User: The target is the circadian clock protein KaiB from Gemmatimonadota, and the starting design is a 63-residue minibinder.

Target sequence: MDALHLTLYVAGDTPRSRQAMANLERICVEHFGGRAKCATVDVLLDPEVADTERILTTPTLIRESPTPRRRVTGDLSDAQRVLAALGFSPYPSPQNP

Starting binder: MSKELKEIEKFFEELYKEYLELSDEEIEDKVKKFIKSLGGKSSSIRVKAIKYKDILLDKKAKQ

Predicted complex (target, then binder):
Amino acid sequence: MDALHLTLYVAGDTPRSRQAMANLERICVEHFGGRAKCATVDVLLDPEVADTERILTTPTLIRESPTPRRRVTGDLSDAQRVLAALGFSPYPSPQNP
Amino acid sequence: MSKELKEIEKFFEELYKEYLELSDEEIEDKVKKFIKSLGGKSSSIRVKAIKYKDILLDKKAKQ
């Protein structure tokens, strides 16, 4: 199984950026056993990457691998929403509504 | 070309007049549309608008 690669885009070292990074770490530990490879990119330090990746807001989390690429925006506080947006279904449903 | 930084400042001056009456999602949408309207401008101009939006949302959360 190919490794899970995630990139988190932030704009500077701010409370919102630190919250997003902490939430991502929590999600990776709790749902991926710490096996995800995560990188953080500060668009203030590399503005051209924001254009290349079409970053219109931060925080933005992108699943680079496995393909296809997926993204979610926001502070990442809702792990189930983040996982669903990235194409993972962390919520087993024994009763299908 | 001209005064893109001035346009960002004017946009946020207007947004500050109403931001407490808007949801975070509405604010994000307004700023995304504004950033798209800056197409062709330098990357540093567009990421500055993203930074200003983060500052505004942080202030809103403290209200």

What is the site like?

Advisor: It spans loops and helices, with the target's nonpolar Val43, Leu44, Pro47 and Leu56, polar Thr57 and Thr58, and charged Arg16, Glu48 and Asp51. The binder meets it mainly through helix 3, helped by helix 2. All structures and binding effects discussed here are computed, not measured.

User: What does the first trial, p.Ser43Ala/p.Lys53Pro/p.Leu57Phe, do?

Advisor: It is expected to reduce affinity. Originally, binder Ser43 hydrogen-bonds to target Asp51, Lys53 to target Thr57 and Thr58, and Leu57 rests against target Arg16. The variant cannot be placed reliably. Proline may distort helix 3, but its effect is not isolated.

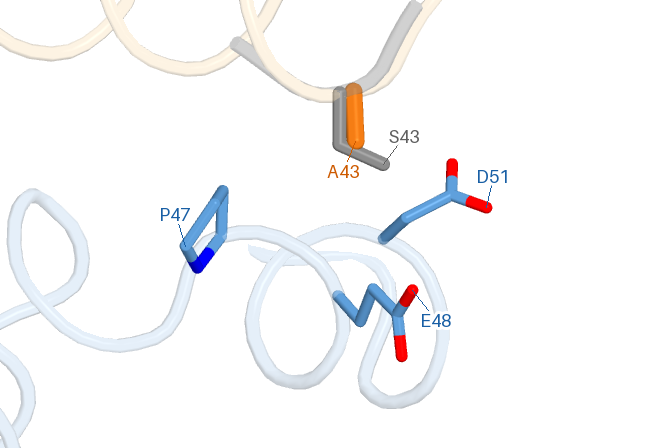
The binder's p.Ser43Ala, with the old side chain gray, the new one orange, and target Pro47, Glu48 and Asp51 blue. In every panel, a dashed line is a polar contact in that particular model; the text follows the consensus of the predictions, so the two can differ.

User: And p.Ile50Leu/p.Lys51Leu/p.Asp54Trp?

Advisor: This set is also expected to reduce affinity. Binder Ile50 lies along target Leu56 to Thr58, Lys51 touches target Leu44, and Asp54 forms a salt bridge with target Arg16 and a hydrogen bond with Thr58. The new contacts are uncertain, though losing the aspartate's polar interactions plausibly contributes.

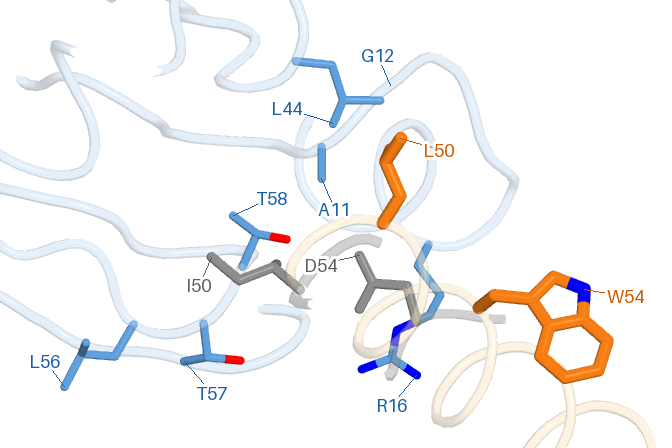
Replacements p.Ile50Leu/p.Asp54Trp, overlaid on the earlier pose, with target Ala11, Gly12, Arg16, Leu44 and Leu56 to Thr58.

User: What about p.Ser43Asn alone?

Advisor: The replacement is expected to reduce affinity. Serine fits against target Pro47 and Glu48 while bonding to Asp51. Asparagine's larger amide may suit that spot poorly, but no dependable pose confirms this.

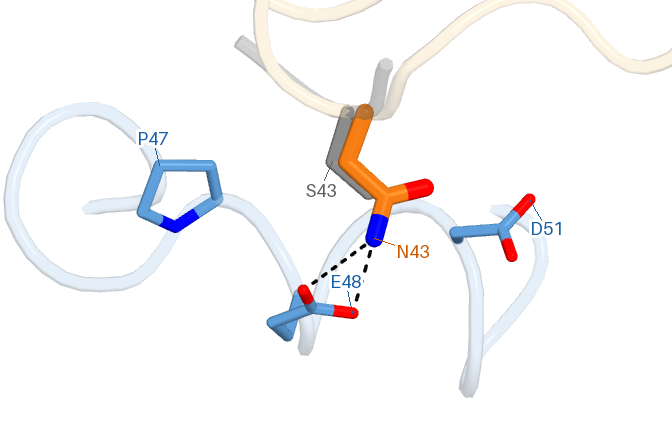
Replacement p.Ser43Asn beside target Pro47, Glu48 and Asp51.

User: How does p.Ser44Trp/p.Lys53Arg/p.Asp54Trp fare?

Advisor: Reduced affinity is expected, so the starting design remains the current lead. Binder Ser44 only grazes target Pro47, whereas Lys53 and Asp54 both hydrogen-bond to target Thr58. Bulkier side chains could disrupt those bonds, although the variant's placement is unresolved.

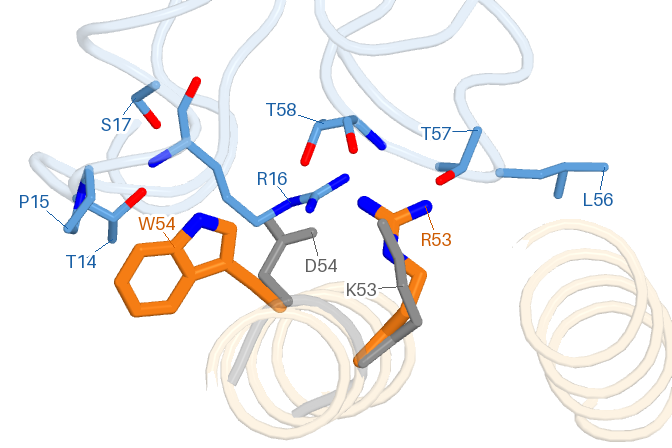
Replacements p.Lys53Arg/p.Asp54Trp, overlaid on the earlier pose, with target Thr14 to Ser17 and Leu56 to Thr58.

User: What happens with p.Lys51Tyr?

Advisor: It is expected to enhance affinity greatly, and the variant becomes the current lead. Lysine at this helix 3 position touches only target Leu44; tyrosine keeps that contact and reaches Ala11, Gly12 and Thr14. Its broad ring probably covers these loops better than a flexible, charged chain. Elsewhere, binder Asp58 gains packing and a hydrogen bond with target Arg16, the latter to its backbone, while binder Ile35 leaves target Leu56.

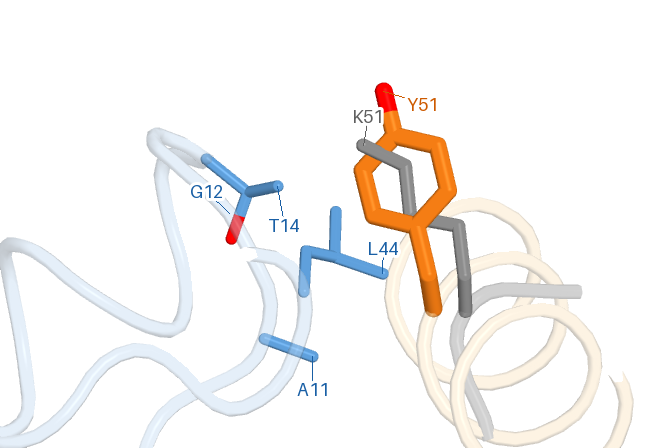
Replacement p.Lys51Tyr with target Ala11, Gly12, Thr14 and Leu44.

User: On that background, what does p.Ser43Lys/p.Asp54Tyr/p.Ile55Thr do?

Advisor: The combination is expected to reduce affinity sharply. Binder Ser43 and Asp54 hydrogen-bond to target Asp51 and Thr58 respectively, while binder Ile55 just brushes target Thr14. No trustworthy pose emerges; enlarging the two short polar residues is one possible cause.

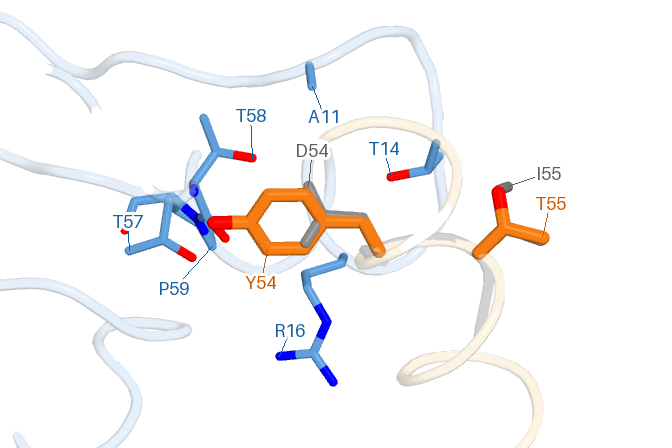
Replacements p.Asp54Tyr/p.Ile55Thr, overlaid on the earlier pose, with target Ala11, Thr14, Arg16 and Thr57 to Pro59.

User: And p.Lys48Leu/p.Ile50Phe/p.Tyr51Ala?

Advisor: A large reduction in affinity is expected. Binder Lys48 hardly reaches target Leu44, but Ile50 and Tyr51 both lie against target loops. Alanine removes the tyrosine ring, and phenylalanine may crowd target Leu56 to Thr58. With the new arrangement uncertain, neither can be singled out.

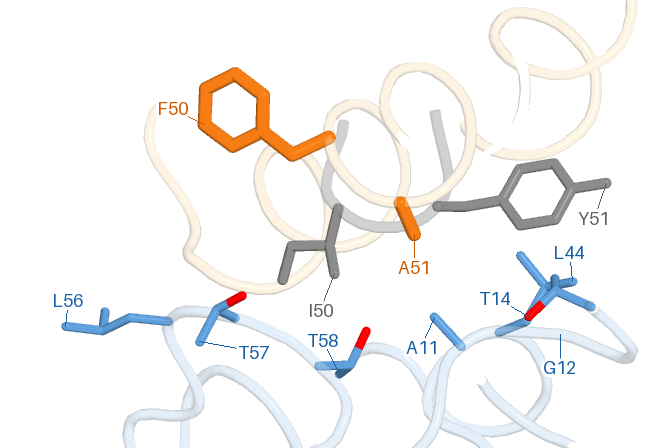
Replacements p.Ile50Phe/p.Tyr51Ala with target Ala11, Gly12, Thr14, Leu44 and Leu56 to Thr58.

User: What about p.Leu5Glu/p.Ile8Val/p.Val47Ala?

Advisor: Together they are expected to enhance affinity, and all three join Tyr51 in the current lead. Binder positions 5 and 8, in helix 1, have no lasting target contact before or after. Ala47, like valine, meets target Val43, Leu44 and Pro47. Binder Ser43 gains packing against target Asp51, and Ile50 against target Ile55, while Asp58 loses its packing and backbone bond with target Arg16. Alanine may let helix 3 settle closer, but the helix 1 replacements could also contribute.

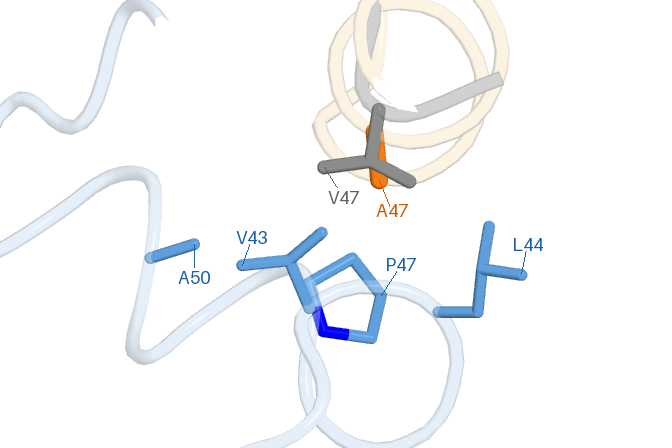
Replacement p.Val47Ala with target Val43, Leu44, Pro47 and Ala50.

User: How does p.Lys48Arg compare?

Advisor: Affinity is expected to stay about the same, and the replacement is not kept. Either positive side chain merely skims target Leu44, suggesting a peripheral position. Binder Ala47 loses contact with target Pro47 at no evident cost.

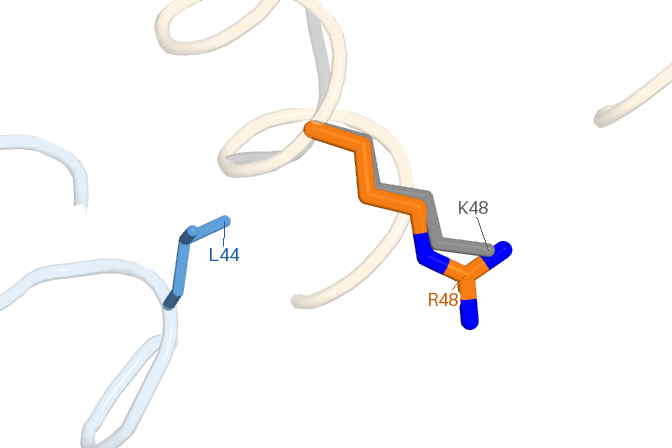
Replacement p.Lys48Arg beside target Leu44.

User: What comes of p.Ser43Tyr/p.Ala47Ile/p.Tyr51His?

Advisor: This trial is expected to reduce affinity substantially. The binder's small Ser43 and Ala47 both sit against target Pro47, where extra bulk could push the helix away. Histidine may also cover target Ala11, Gly12 and Thr14 less well than tyrosine. These remain guesses without a reliable pose.

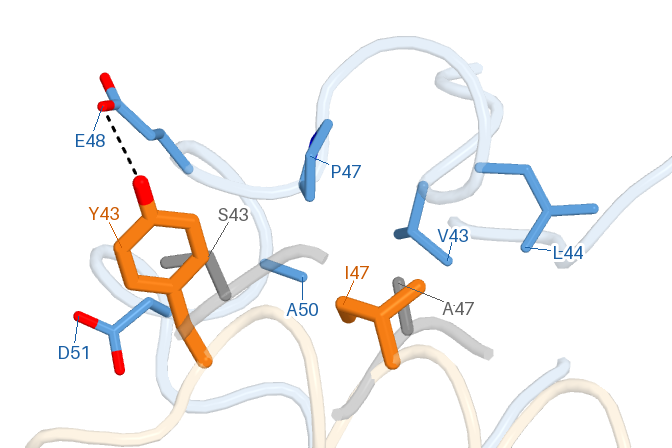
Replacements p.Ser43Tyr/p.Ala47Ile with target Val43, Leu44, Pro47, Glu48, Ala50 and Asp51.

User: And p.Ala47Ile/p.Tyr51Arg/p.Lys53Trp?

Advisor: Greatly reduced affinity is expected here too. Binder Ala47 and Tyr51 share target Leu44, while Lys53 bonds to target Thr57 and Thr58. The replacements could upset both packing and hydrogen bonding, but where this variant sits is unclear.

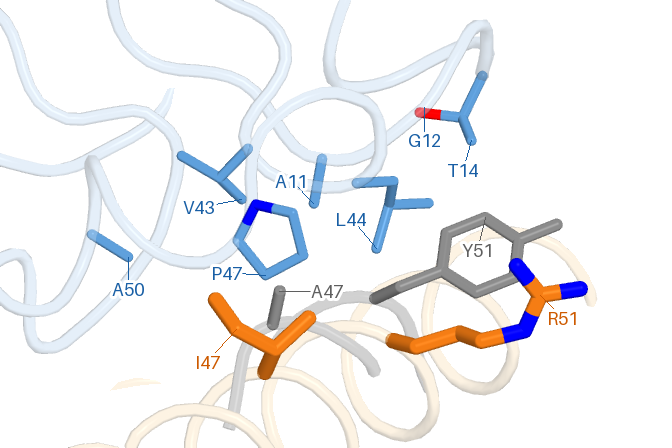
Replacements p.Ala47Ile/p.Tyr51Arg with target Ala11, Gly12, Thr14, Val43, Leu44 and Pro47.

User: What does p.Lys53Arg do by itself?

Advisor: It is expected to reduce affinity markedly, despite preserving the charge. Arginine keeps the hydrogen bonds to target Thr57 and the Thr58 backbone, and adds packing against Thr57. However, binder Ile50 loses target Ile55, and the backbone of binder Leu57 loses a hydrogen bond to target Arg16. The larger group may shift the helix, though these contacts do not fully explain so large an effect.

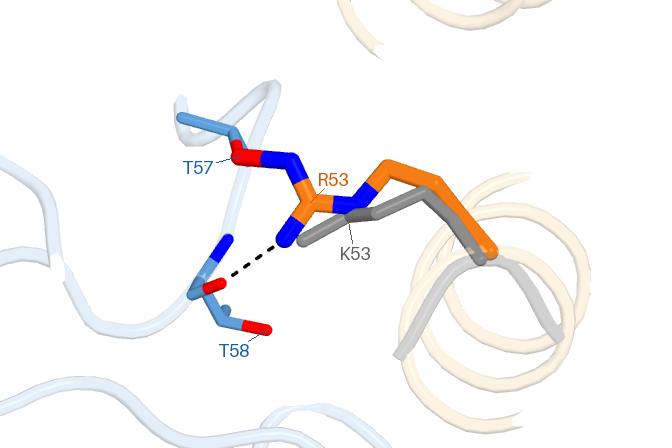
Replacement p.Lys53Arg with target Thr57 and Thr58.

User: And p.Lys36Arg, in helix 2?

Advisor: Little change in affinity is expected, so lysine stays. It leans on target Leu56, which arginine scarcely reaches, suggesting that this contact contributes little.

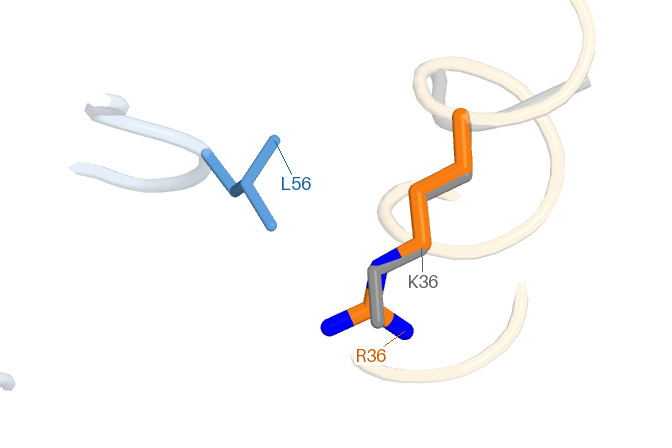
Replacement p.Lys36Arg beside target Leu56.

User: How about p.Asp54Gly?

Advisor: That is expected to reduce affinity severely. Aspartate lies against target Arg16 and hydrogen-bonds to Thr58; glycine retains only a faint contact with Arg16. Binder Lys53 also loses its bond to the target's Thr58 backbone, and Leu57 its bond to target Arg16. The aspartate seems to organize this polar network, and glycine may additionally loosen the helix.

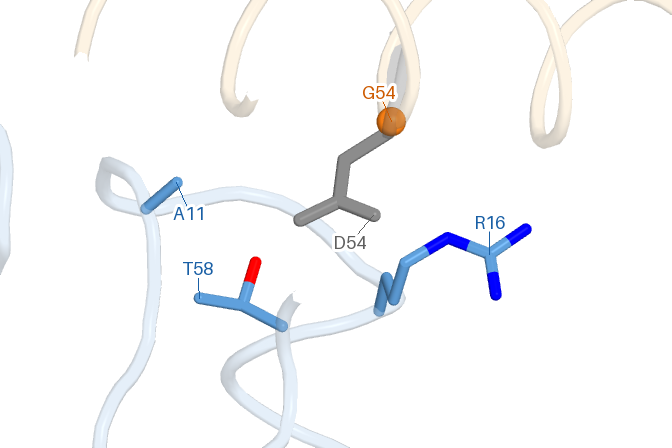
Replacement p.Asp54Gly with target Ala11, Arg16 and Thr58.

User: What does p.Ser43Ala do on its own?

Advisor: It is expected to leave affinity essentially unchanged and is not carried forward. Alanine still fits against target Pro47, Glu48 and Asp51, without serine's hydrogen bond. Binder Ala47 also loses target Pro47, and Leu57 its bond to target Arg16. Given the asparagine result, small size seems more important here than the hydroxyl.

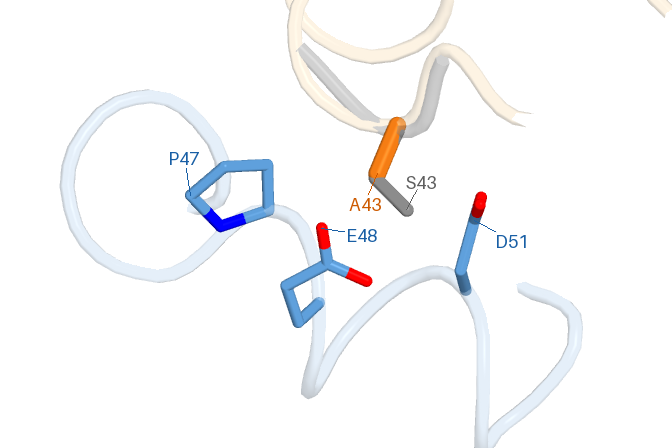
Replacement p.Ser43Ala with target Pro47, Glu48 and Asp51.

User: And p.Arg46Gln?

Advisor: Expected affinity holds roughly level, and the current lead stands. Arginine forms a salt bridge with target Asp51, which glutamine hardly contacts. Binder Ala47 and Ile50 lose target Pro47 and Ile55 respectively, and Leu57 loses its bond to target Arg16. The contacts do not explain why these losses are tolerated.

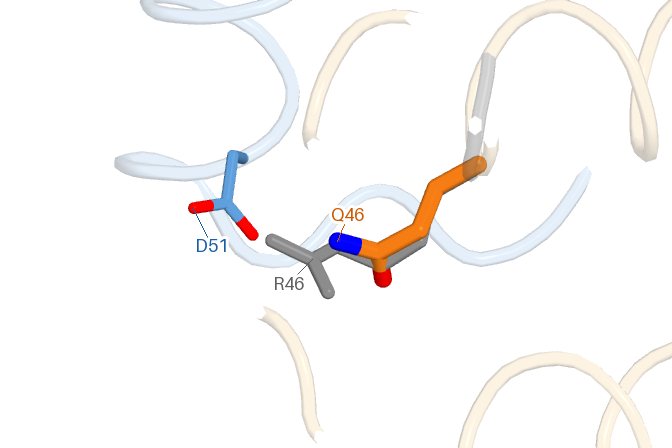
Replacement p.Arg46Gln beside target Asp51.

User: What happens with p.Lys36Val/p.Arg46His/p.Tyr51Asp?

Advisor: These replacements are expected to reduce affinity strongly. Beforehand, binder Lys36 touches target Leu56, Arg46 pairs with target Asp51, and Tyr51 covers the loop around target Gly12. Afterwards, no pose is dependable. Since positions 36 and 46 tolerate other replacements, exchanging the ring for a short, charged group is the likeliest cause, though it is not isolated.

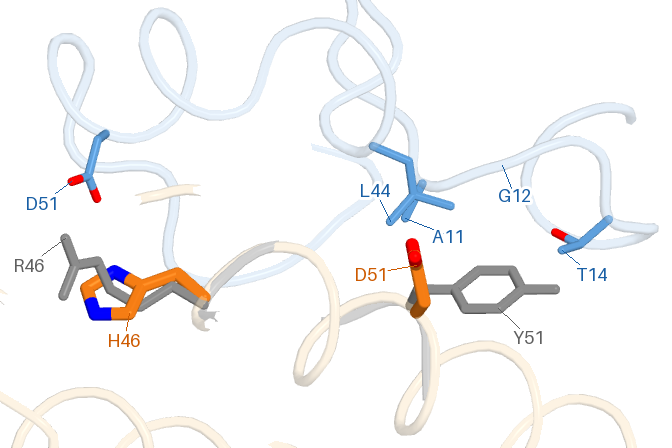
Replacements p.Arg46His/p.Tyr51Asp, overlaid on the earlier pose, with target Ala11, Gly12, Thr14, Leu44 and Asp51.

User: Which design is best overall?

Advisor: The one carrying p.Leu5Glu/p.Ile8Val/p.Val47Ala/p.Lys51Tyr. Its interface is confidently modelled, and its replacements are expected to enhance affinity greatly over the start.

Final binder: MSKEEKEVEKFFEELYKEYLELSDEEIEDKVKKFIKSLGGKSSSIRAKAIYYKDILLDKKAKQ

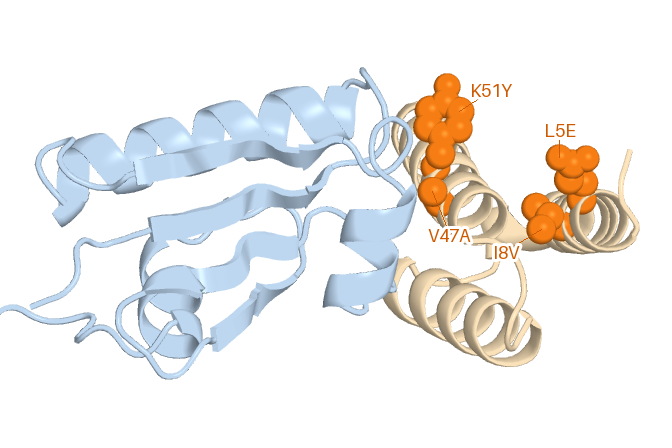
The whole final complex, with the target pale blue, the binder pale orange, and side chains that differ from the start as orange spheres.

User: So what does this target want from a binder?

Advisor: The predictions favor a helix that combines close packing with a polar network. The clearest evidence is for binder Tyr51, whose ring spans target Ala11, Gly12, Thr14 and Leu44; Asp54, engaging target Arg16 and Thr58; and Lys53, bonding to target Thr57 and the Thr58 backbone. They also favor serine or alanine at binder position 43 and, less certainly, alanine at 47.

The binder's nonpolar Ile50 and Leu57 cover target Ile55 to Thr58 and Arg16 respectively. In the final model, binder Asp58 forms a salt bridge with target Arg16, and Glu28 and Lys32 meet target Thr57. None of these is tested alone. Binder positions 36, 46 and 48 appear more forgiving.

The predictions argue against glycine at binder position 54, arginine at 53 and asparagine at 43. Combined replacements also suggest avoiding bulk at 43, 47 and 54, proline within helix 3, and loss of the tyrosine at 51.